The target is the EKC/KEOPS complex subunit CGI121 from Mortierellaceae, and the starting design is a 72-residue minibinder. All structures and outcomes described here are computational predictions, and none comes from an assay.

Target sequence: MESYPLEAVPGTGEVHMACFTSVKNAPELKERLQAQDKTLTFAMVESNLIMDVFQLLTAATKAAKDHEAGKLSTQSLSSEIIYNLSPTRNIAESLKRFGINEDTTSLIAVKIGGNPDEVLEDMSKTVDGILISFSKLDQEKDMVRLRQYYKIDPKVTEHKDILNWIIGAMAMKNIQ

Starting design: MKEEKRKRRLELLRRAEEFYLQEFYDFLEFFKKENGLSEDQLKKLAKELREIVKIYINYVIRKFEKEIEKEE

The binder lays two helices against the target. On the first, Phe27, Phe30 and Phe31 gather around target Trp165. On the second, Leu45 rests on target Ala171 and Met172, while Ile52, Ile55 and Tyr56 meet target Phe54, and Tyr59 reaches target Tyr4. This design is the first lead, and each round edits the current lead.

## Round 1: F27L, F30E, E39K

In the binder's first helix, Phe27 contacts target Asn164 and Trp165, and Phe30 contacts target Val156 and Trp165. Glu39, in the second, has no stable partner. Adding these edits should leave binding about the same, and they are not kept. Leu27 retains target Asn164, while Glu30 touches target Trp165 but brings its negative charge near target Asp153. Neither original ring appears essential.

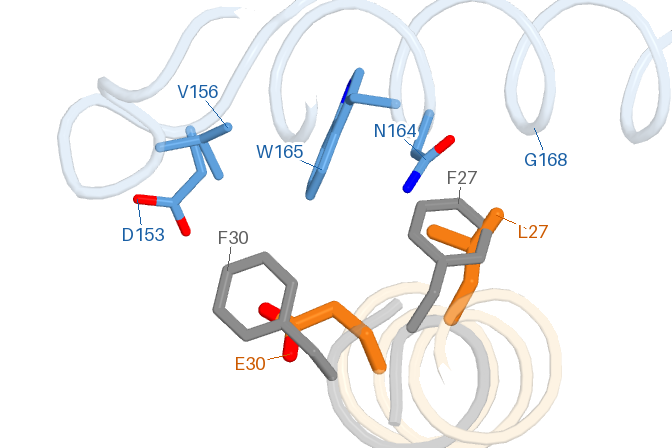
F27L and F30E near target Asp153, Asn164 and Trp165, with old side chains in gray, new ones in orange and target residues in blue. These views use one predicted model apiece and draw its polar contacts as dashes; the text follows the consensus of the predictions, so the two can differ.

## Round 2: L45N, I52L

Both edits fall in the second helix, where Leu45 covers target Ala171 and Met172, and Ile52 sits against target Phe54, Thr58 and Ile167. In predicted binding, the current lead has a large advantage over this variant. No reliable bound arrangement emerges. A polar asparagine may suit the nonpolar patch poorly, or leucine's different branching may spoil the fit.

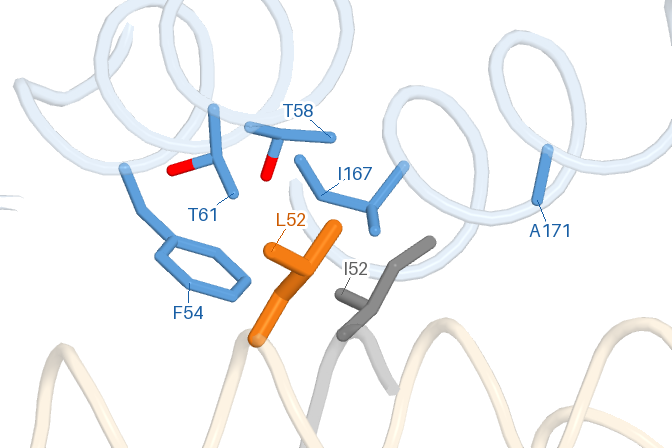
I52L with target Phe54, Thr58 and Ile167.

## Round 3: Y20K, K32V, E65D

Binder Tyr20, in the first helix, only grazes target Asn164, while Lys32 and Glu65 make no lasting contact. Introduced together, these edits are a predicted improvement for binding, and the variant becomes the current lead. Lys20 hydrogen-bonds to target Asn164, as does binder Glu23, which gives up its salt bridge to target Lys160. This polar pairing is a plausible source of the gain, although no edit is tested alone.

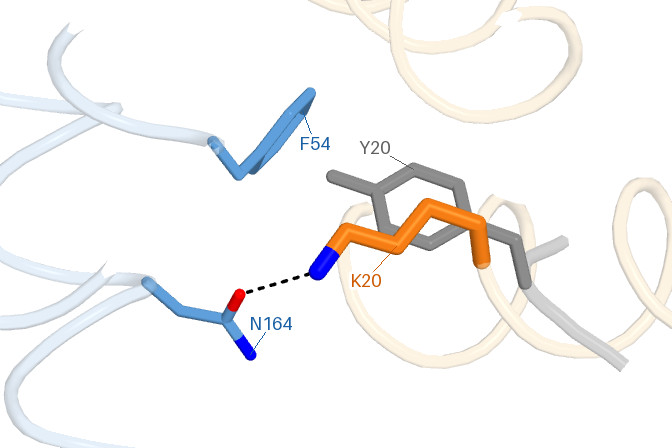
Y20K with target Phe54 and Asn164.

## Round 4: F31Y, L49I, Y56I

Binder Phe31 lies on target Trp165 and Met172, Leu49 brushes target Ile167, Gly168 and Ala171, and Tyr56 leans on target Phe54. The edits make predicted binding much weaker and are dropped. The variant cannot be placed on the target with confidence. Burying a hydroxyl at position 31 or removing the ring at 56 could each be costly.

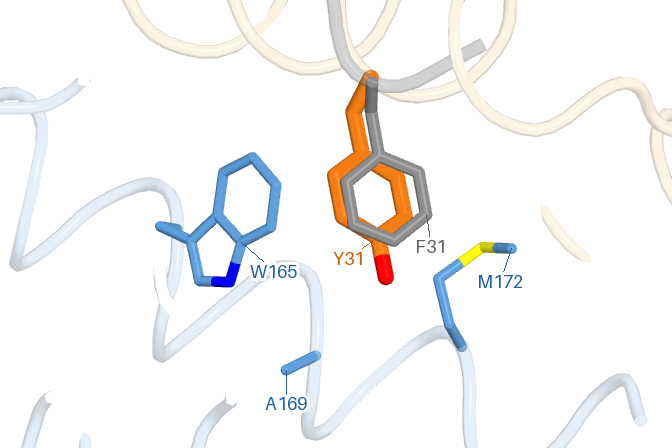
F31Y with target Trp165, Ala169 and Met172.

## Round 5: R8M, L49F

Binder Arg8 has no steady partner, and Leu49 lightly touches target Ile167, Gly168 and Ala171. After these edits, the binder is expected to hold the target more loosely than the current lead, which stays. Phe49 settles on target Gly168 and Ala171, while binder Ile52 loses target Thr58. These small shifts do not establish which edit is responsible.

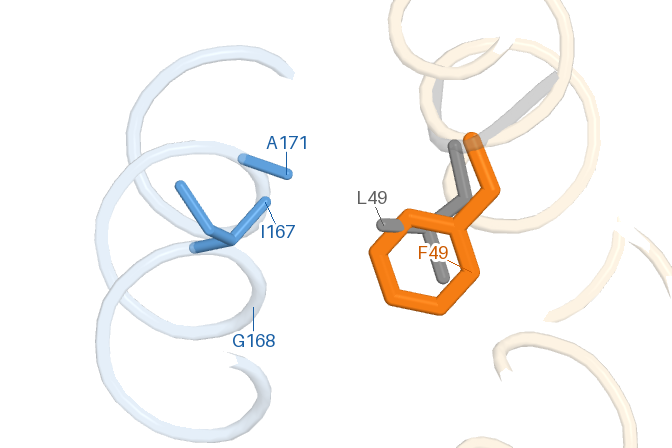
L49F with target Ile167, Gly168 and Ala171.

## Round 6: F27L, N35F

Binder Phe27 contacts target Asn164, Trp165 and Gly168, while Asn35, late in the first helix, skims target Trp165. Adding these edits should make binding tighter, and both are carried forward. Leu27 keeps target Asn164 and Trp165, and Phe35 spreads over target Trp165 and Met172. Since F27L was part of a neutral set in round 1, the added nonpolar cover from Phe35 is the likelier explanation, though it is not isolated.

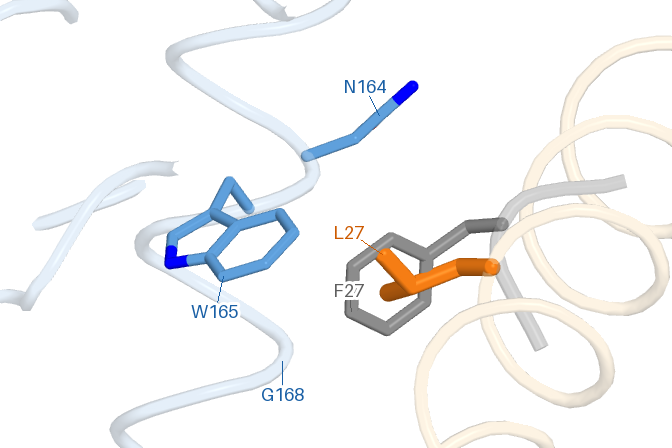
F27L with target Asn164, Trp165 and Gly168.

## Round 7: E34L, I55V, Y56A

Binder Glu34 sits near the like-charged target Asp153. Ile55 meets target Phe54, Leu57 and Thr61, and Tyr56 also meets target Phe54. The predicted comparison strongly favors the current lead. The variant has no dependable binding geometry. Alanine at 56 may leave target Phe54 uncovered, although the loss of Glu34 could also matter.

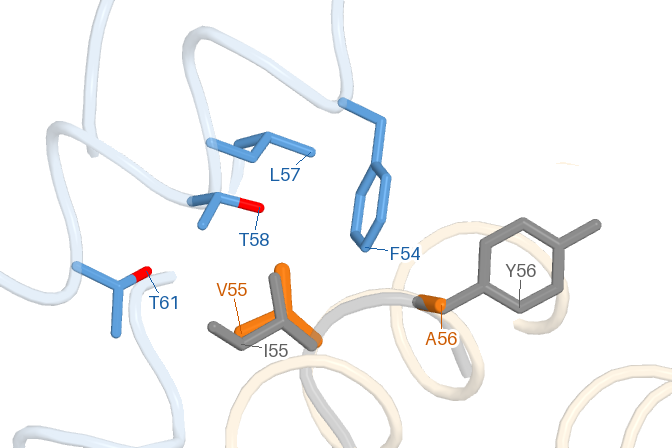
I55V and Y56A with target Phe54, Leu57 and Thr61.

## Round 8: K20Y, E23F, E51I

Binder Lys20 and Glu23 both hydrogen-bond to target Asn164, and Glu51 is in marginal contact with target Lys65. In this binder, the edits are a large predicted setback and are discarded. Tyr20 only grazes target Phe54, Phe23 rests on target Asn164 without a hydrogen bond, and Ile51 stays marginal. Binder Leu27 and Phe31 also lose target Trp165, suggesting that the polar pair helps seat the first helix.

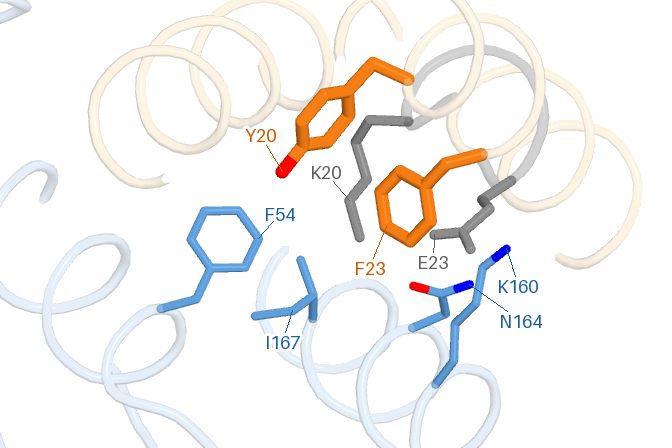
E23F and K20Y with target Phe54, Lys160 and Asn164.

## Round 9: F30W, F31Y, Y56H

Binder Phe30 touches target Asp153 and Trp165, Phe31 covers target Trp165, Gly168 and Met172, and Tyr56 contacts target Phe54. These edits make computed binding much weaker, so the lead is unchanged. Trp30 still meets target Trp165 and His56 still meets target Phe54, but binder Tyr31, Leu27 and Phe35 all lose target Trp165. The enlarged side chains may disturb the cluster around that ring.

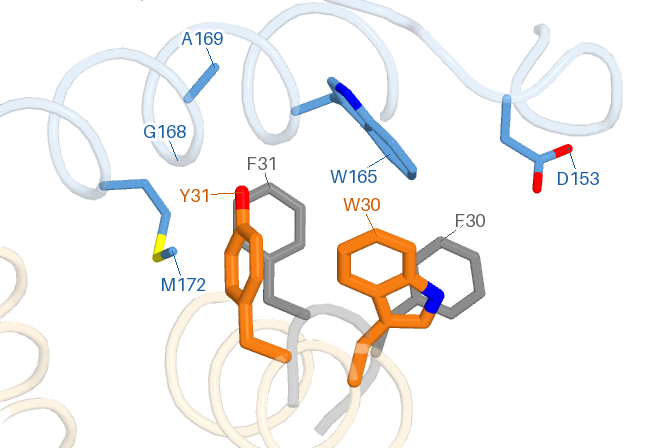
F31Y and F30W with target Asp153, Trp165 and Met172.

## Round 10: F30E, I55V, R62T

Binder Phe30 touches target Asp153 and Trp165, and Ile55 contacts target Phe54, Leu57 and Thr61. Arg62, in the second helix, lies on target Tyr4 and Pro5, bonds to the backbone of target Ser3 and forms a salt bridge with target Glu14. After these edits, the binder is predicted to hold on more tightly, and it becomes the current lead.

Glu30 only brushes target Trp165, Val55 keeps the same partners, and Thr62 retains target Tyr4 and Pro5. Binder Asn58 and Lys66 now hydrogen-bond to the backbone of target Pro5 and Ser3, respectively. The shorter threonine may let the helix settle against this strand, though credit belongs to the set. Val55's presence here also suggests that it was not the main problem in round 7.

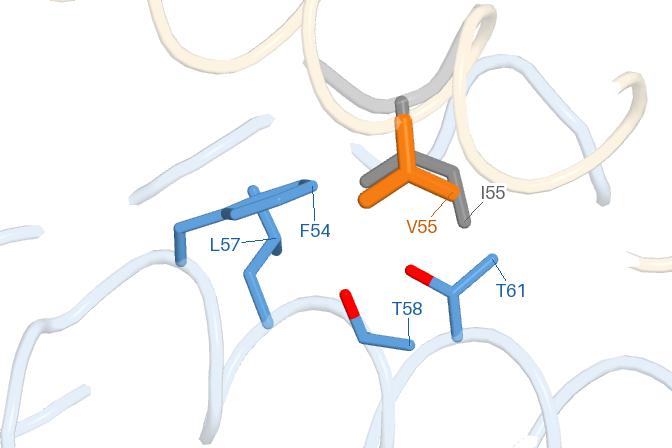
I55V with target Phe54, Leu57 and Thr61.

## Round 11: E23R, E34D

Binder Glu23 hydrogen-bonds to target Asn164, and Glu34 lies on target Trp165 near Asp153. Adding these edits should make binding much weaker, and they are not retained. Neither new residue finds a stable partner, and binder Lys20 loses target Phe54 and Asn164. Arginine may be repelled by binder Lys20 or target Lys160, while aspartate may be too short to reach target Trp165.

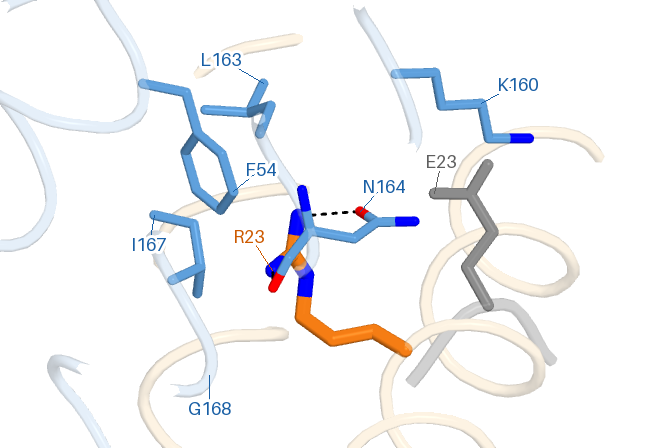
E23R with target Lys160, Asn164 and Ile167.

## Round 12: L21Q, L42K, L49F

Binder Leu21 and Leu42 have no persistent target contact, and Leu49 skims target Ile167, Gly168 and Ala171. Against the current lead, predicted binding is a tie, and the lead stands. Gln21 and Lys42 remain unengaged, which probably explains why polar residues are tolerated there. Phe49 again contacts target Gly168 and Ala171, with no net benefit.

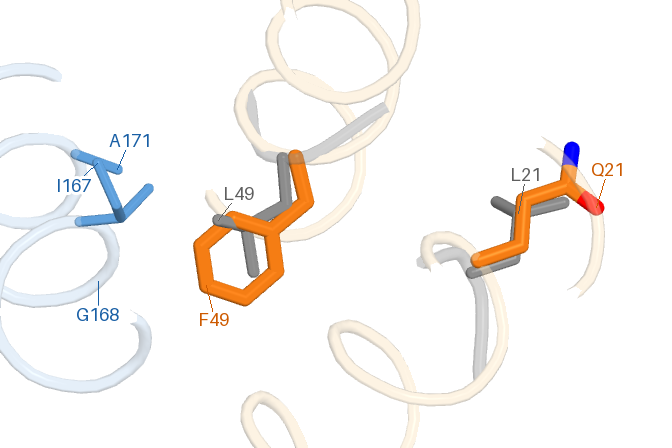
L49F and L21Q, with target Ile167, Gly168 and Ala171.

## Round 13: R15E, K43S, I68V

Binder Arg15, in the first helix, and Lys43 and Ile68, in the second, all lack steady target partners. Together the edits are a neutral change for modelled binding and are not adopted. The replacements likewise stay clear of the target, so even a charge reversal seems to matter little here.

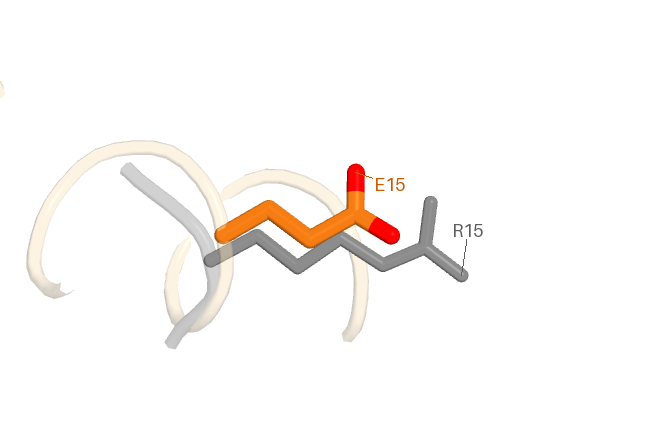
R15E, with no target residue close enough to be drawn.

## Round 14: F31W, L49F, K66V

Binder Phe31 covers target Trp165, Gly168, Ala169 and Met172. Leu49 sits lightly by target Ile167, Gly168 and Ala171, and Lys66 bonds to the backbone of target Ser3. The edits make predicted binding weaker and are set aside. Trp31 loses target Ala169, Phe49 contacts target Gly168 and Ala171, and Val66 cannot replace the hydrogen bond. That lost bond or the larger ring at 31 could account for the decline.

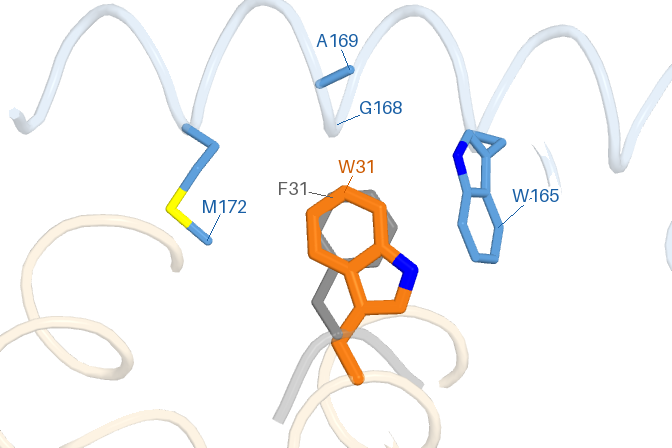
F31W with target Trp165, Gly168, Ala169 and Met172.

## Round 15: S38T, L49F

Binder Ser38, in the connecting loop, has no regular partner, and Leu49 grazes target Ile167, Gly168 and Ala171. After these edits, the binder should hold on about as tightly as the current lead, which remains. Thr38 stays unengaged. Phe49 gains closer contact with target Gly168 and Ala171 while binder Phe31 loses target Ala169, as in round 12, so the ring may merely trade one contact for another.

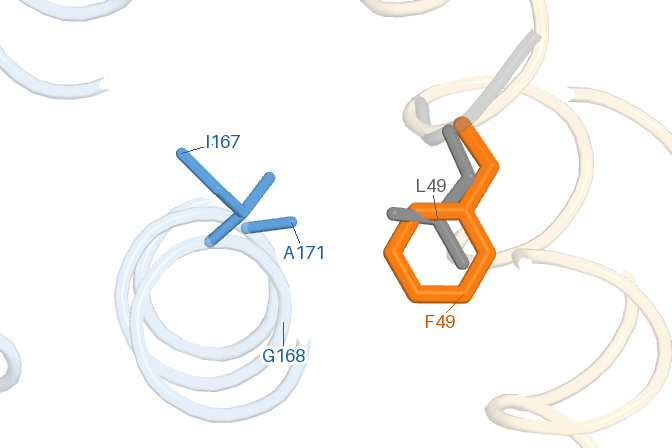
L49F with target Ile167, Gly168 and Ala171.

## Round 16: K20V, F24I, E34Q

In the first helix, Lys20 contacts target Phe54 and bonds to target Asn164, Phe24 touches target Ile167, and Glu34 rests on target Trp165 near Asp153. Adding these edits should weaken binding greatly, and they are dropped. Val20 and Ile24 disengage, probably for lack of reach. Gln34 keeps target Trp165 and removes the like-charge pairing, but any benefit is outweighed.

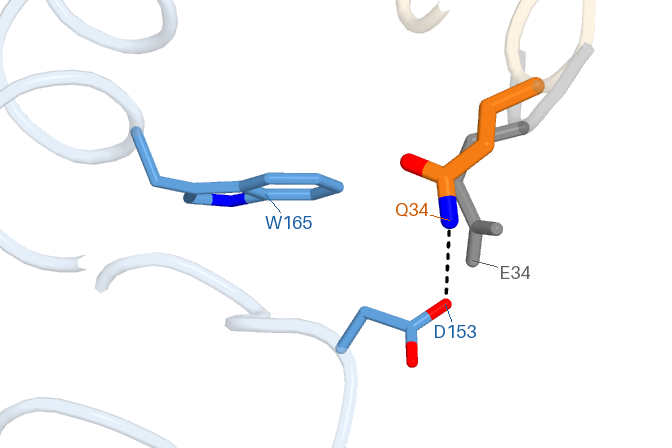
E34Q with target Asp153 and Trp165.

## Round 17: L45E, N58D

In the second helix, Leu45 covers target Ala171 and Met172, and Asn58 bonds to the backbone of target Pro5. Predicted binding heavily favors the current lead, which is kept. No convincing complex is found. Glutamate would put a charge on a nonpolar patch, echoing the polar edit in round 2, and aspartate cannot donate a hydrogen bond as asparagine does. Either could contribute.

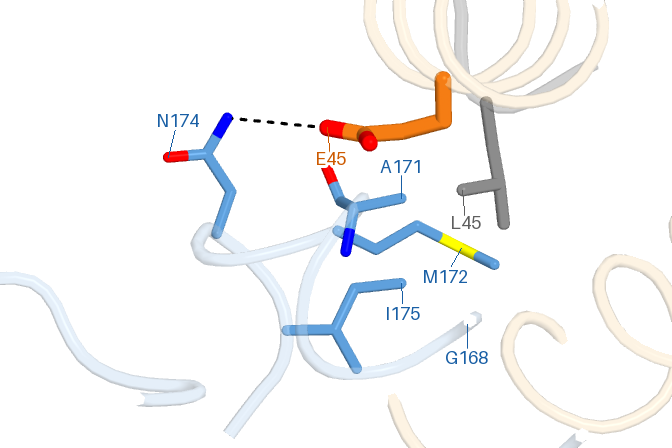
L45E with target Ala171, Met172 and Ile175.

## The final design and what the predictions favor

The best design overall comes from round 10 and carries Y20K, F27L, F30E, K32V, N35F, I55V, R62T and E65D. It is predicted to bind far better than the start, with a confidently modelled interface.

Final design: MKEEKRKRRLELLRRAEEFKLQEFYDLLEEFVKEFGLSEDQLKKLAKELREIVKVYINYVITKFDKEIEKEE

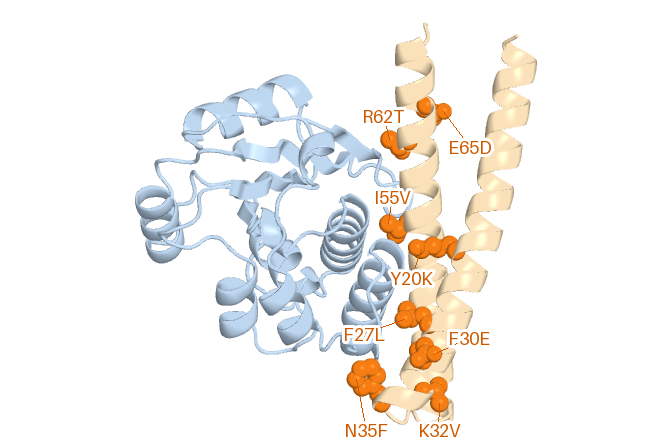
The whole final complex, with the target in pale blue, the binder in pale orange and side chains that differ from the start as orange spheres.

The predictions favor nonpolar cover of two target patches. Binder Leu27, Phe31, Phe35 and Leu45 cover the surface formed by target Trp165, Ala171 and Met172. Binder Ile52, Val55, Tyr56 and Tyr59 surround target Phe54, with Phe24 on nearby target Ile167. Around these patches, the predictions favor hydrogen-bonding side chains: binder Lys20 and Glu23 for target Asn164, and Asn58 and Lys66 for the backbone of the target's N-terminal strand, with a compact Thr62 between them.

Because edits come in groups, the cautions are inferences. The predictions argue against polar residues at binder position 45, larger rings at 31, replacing Tyr56, and giving up the polar pair at 20 and 23. Every variant that replaces Glu34 also fares much worse in predicted binding, despite that residue's like-charged neighbor. A ring at 49 brings no evident gain, while binder positions away from the interface, such as 15, 21, 42 and 43, appear tolerant of change.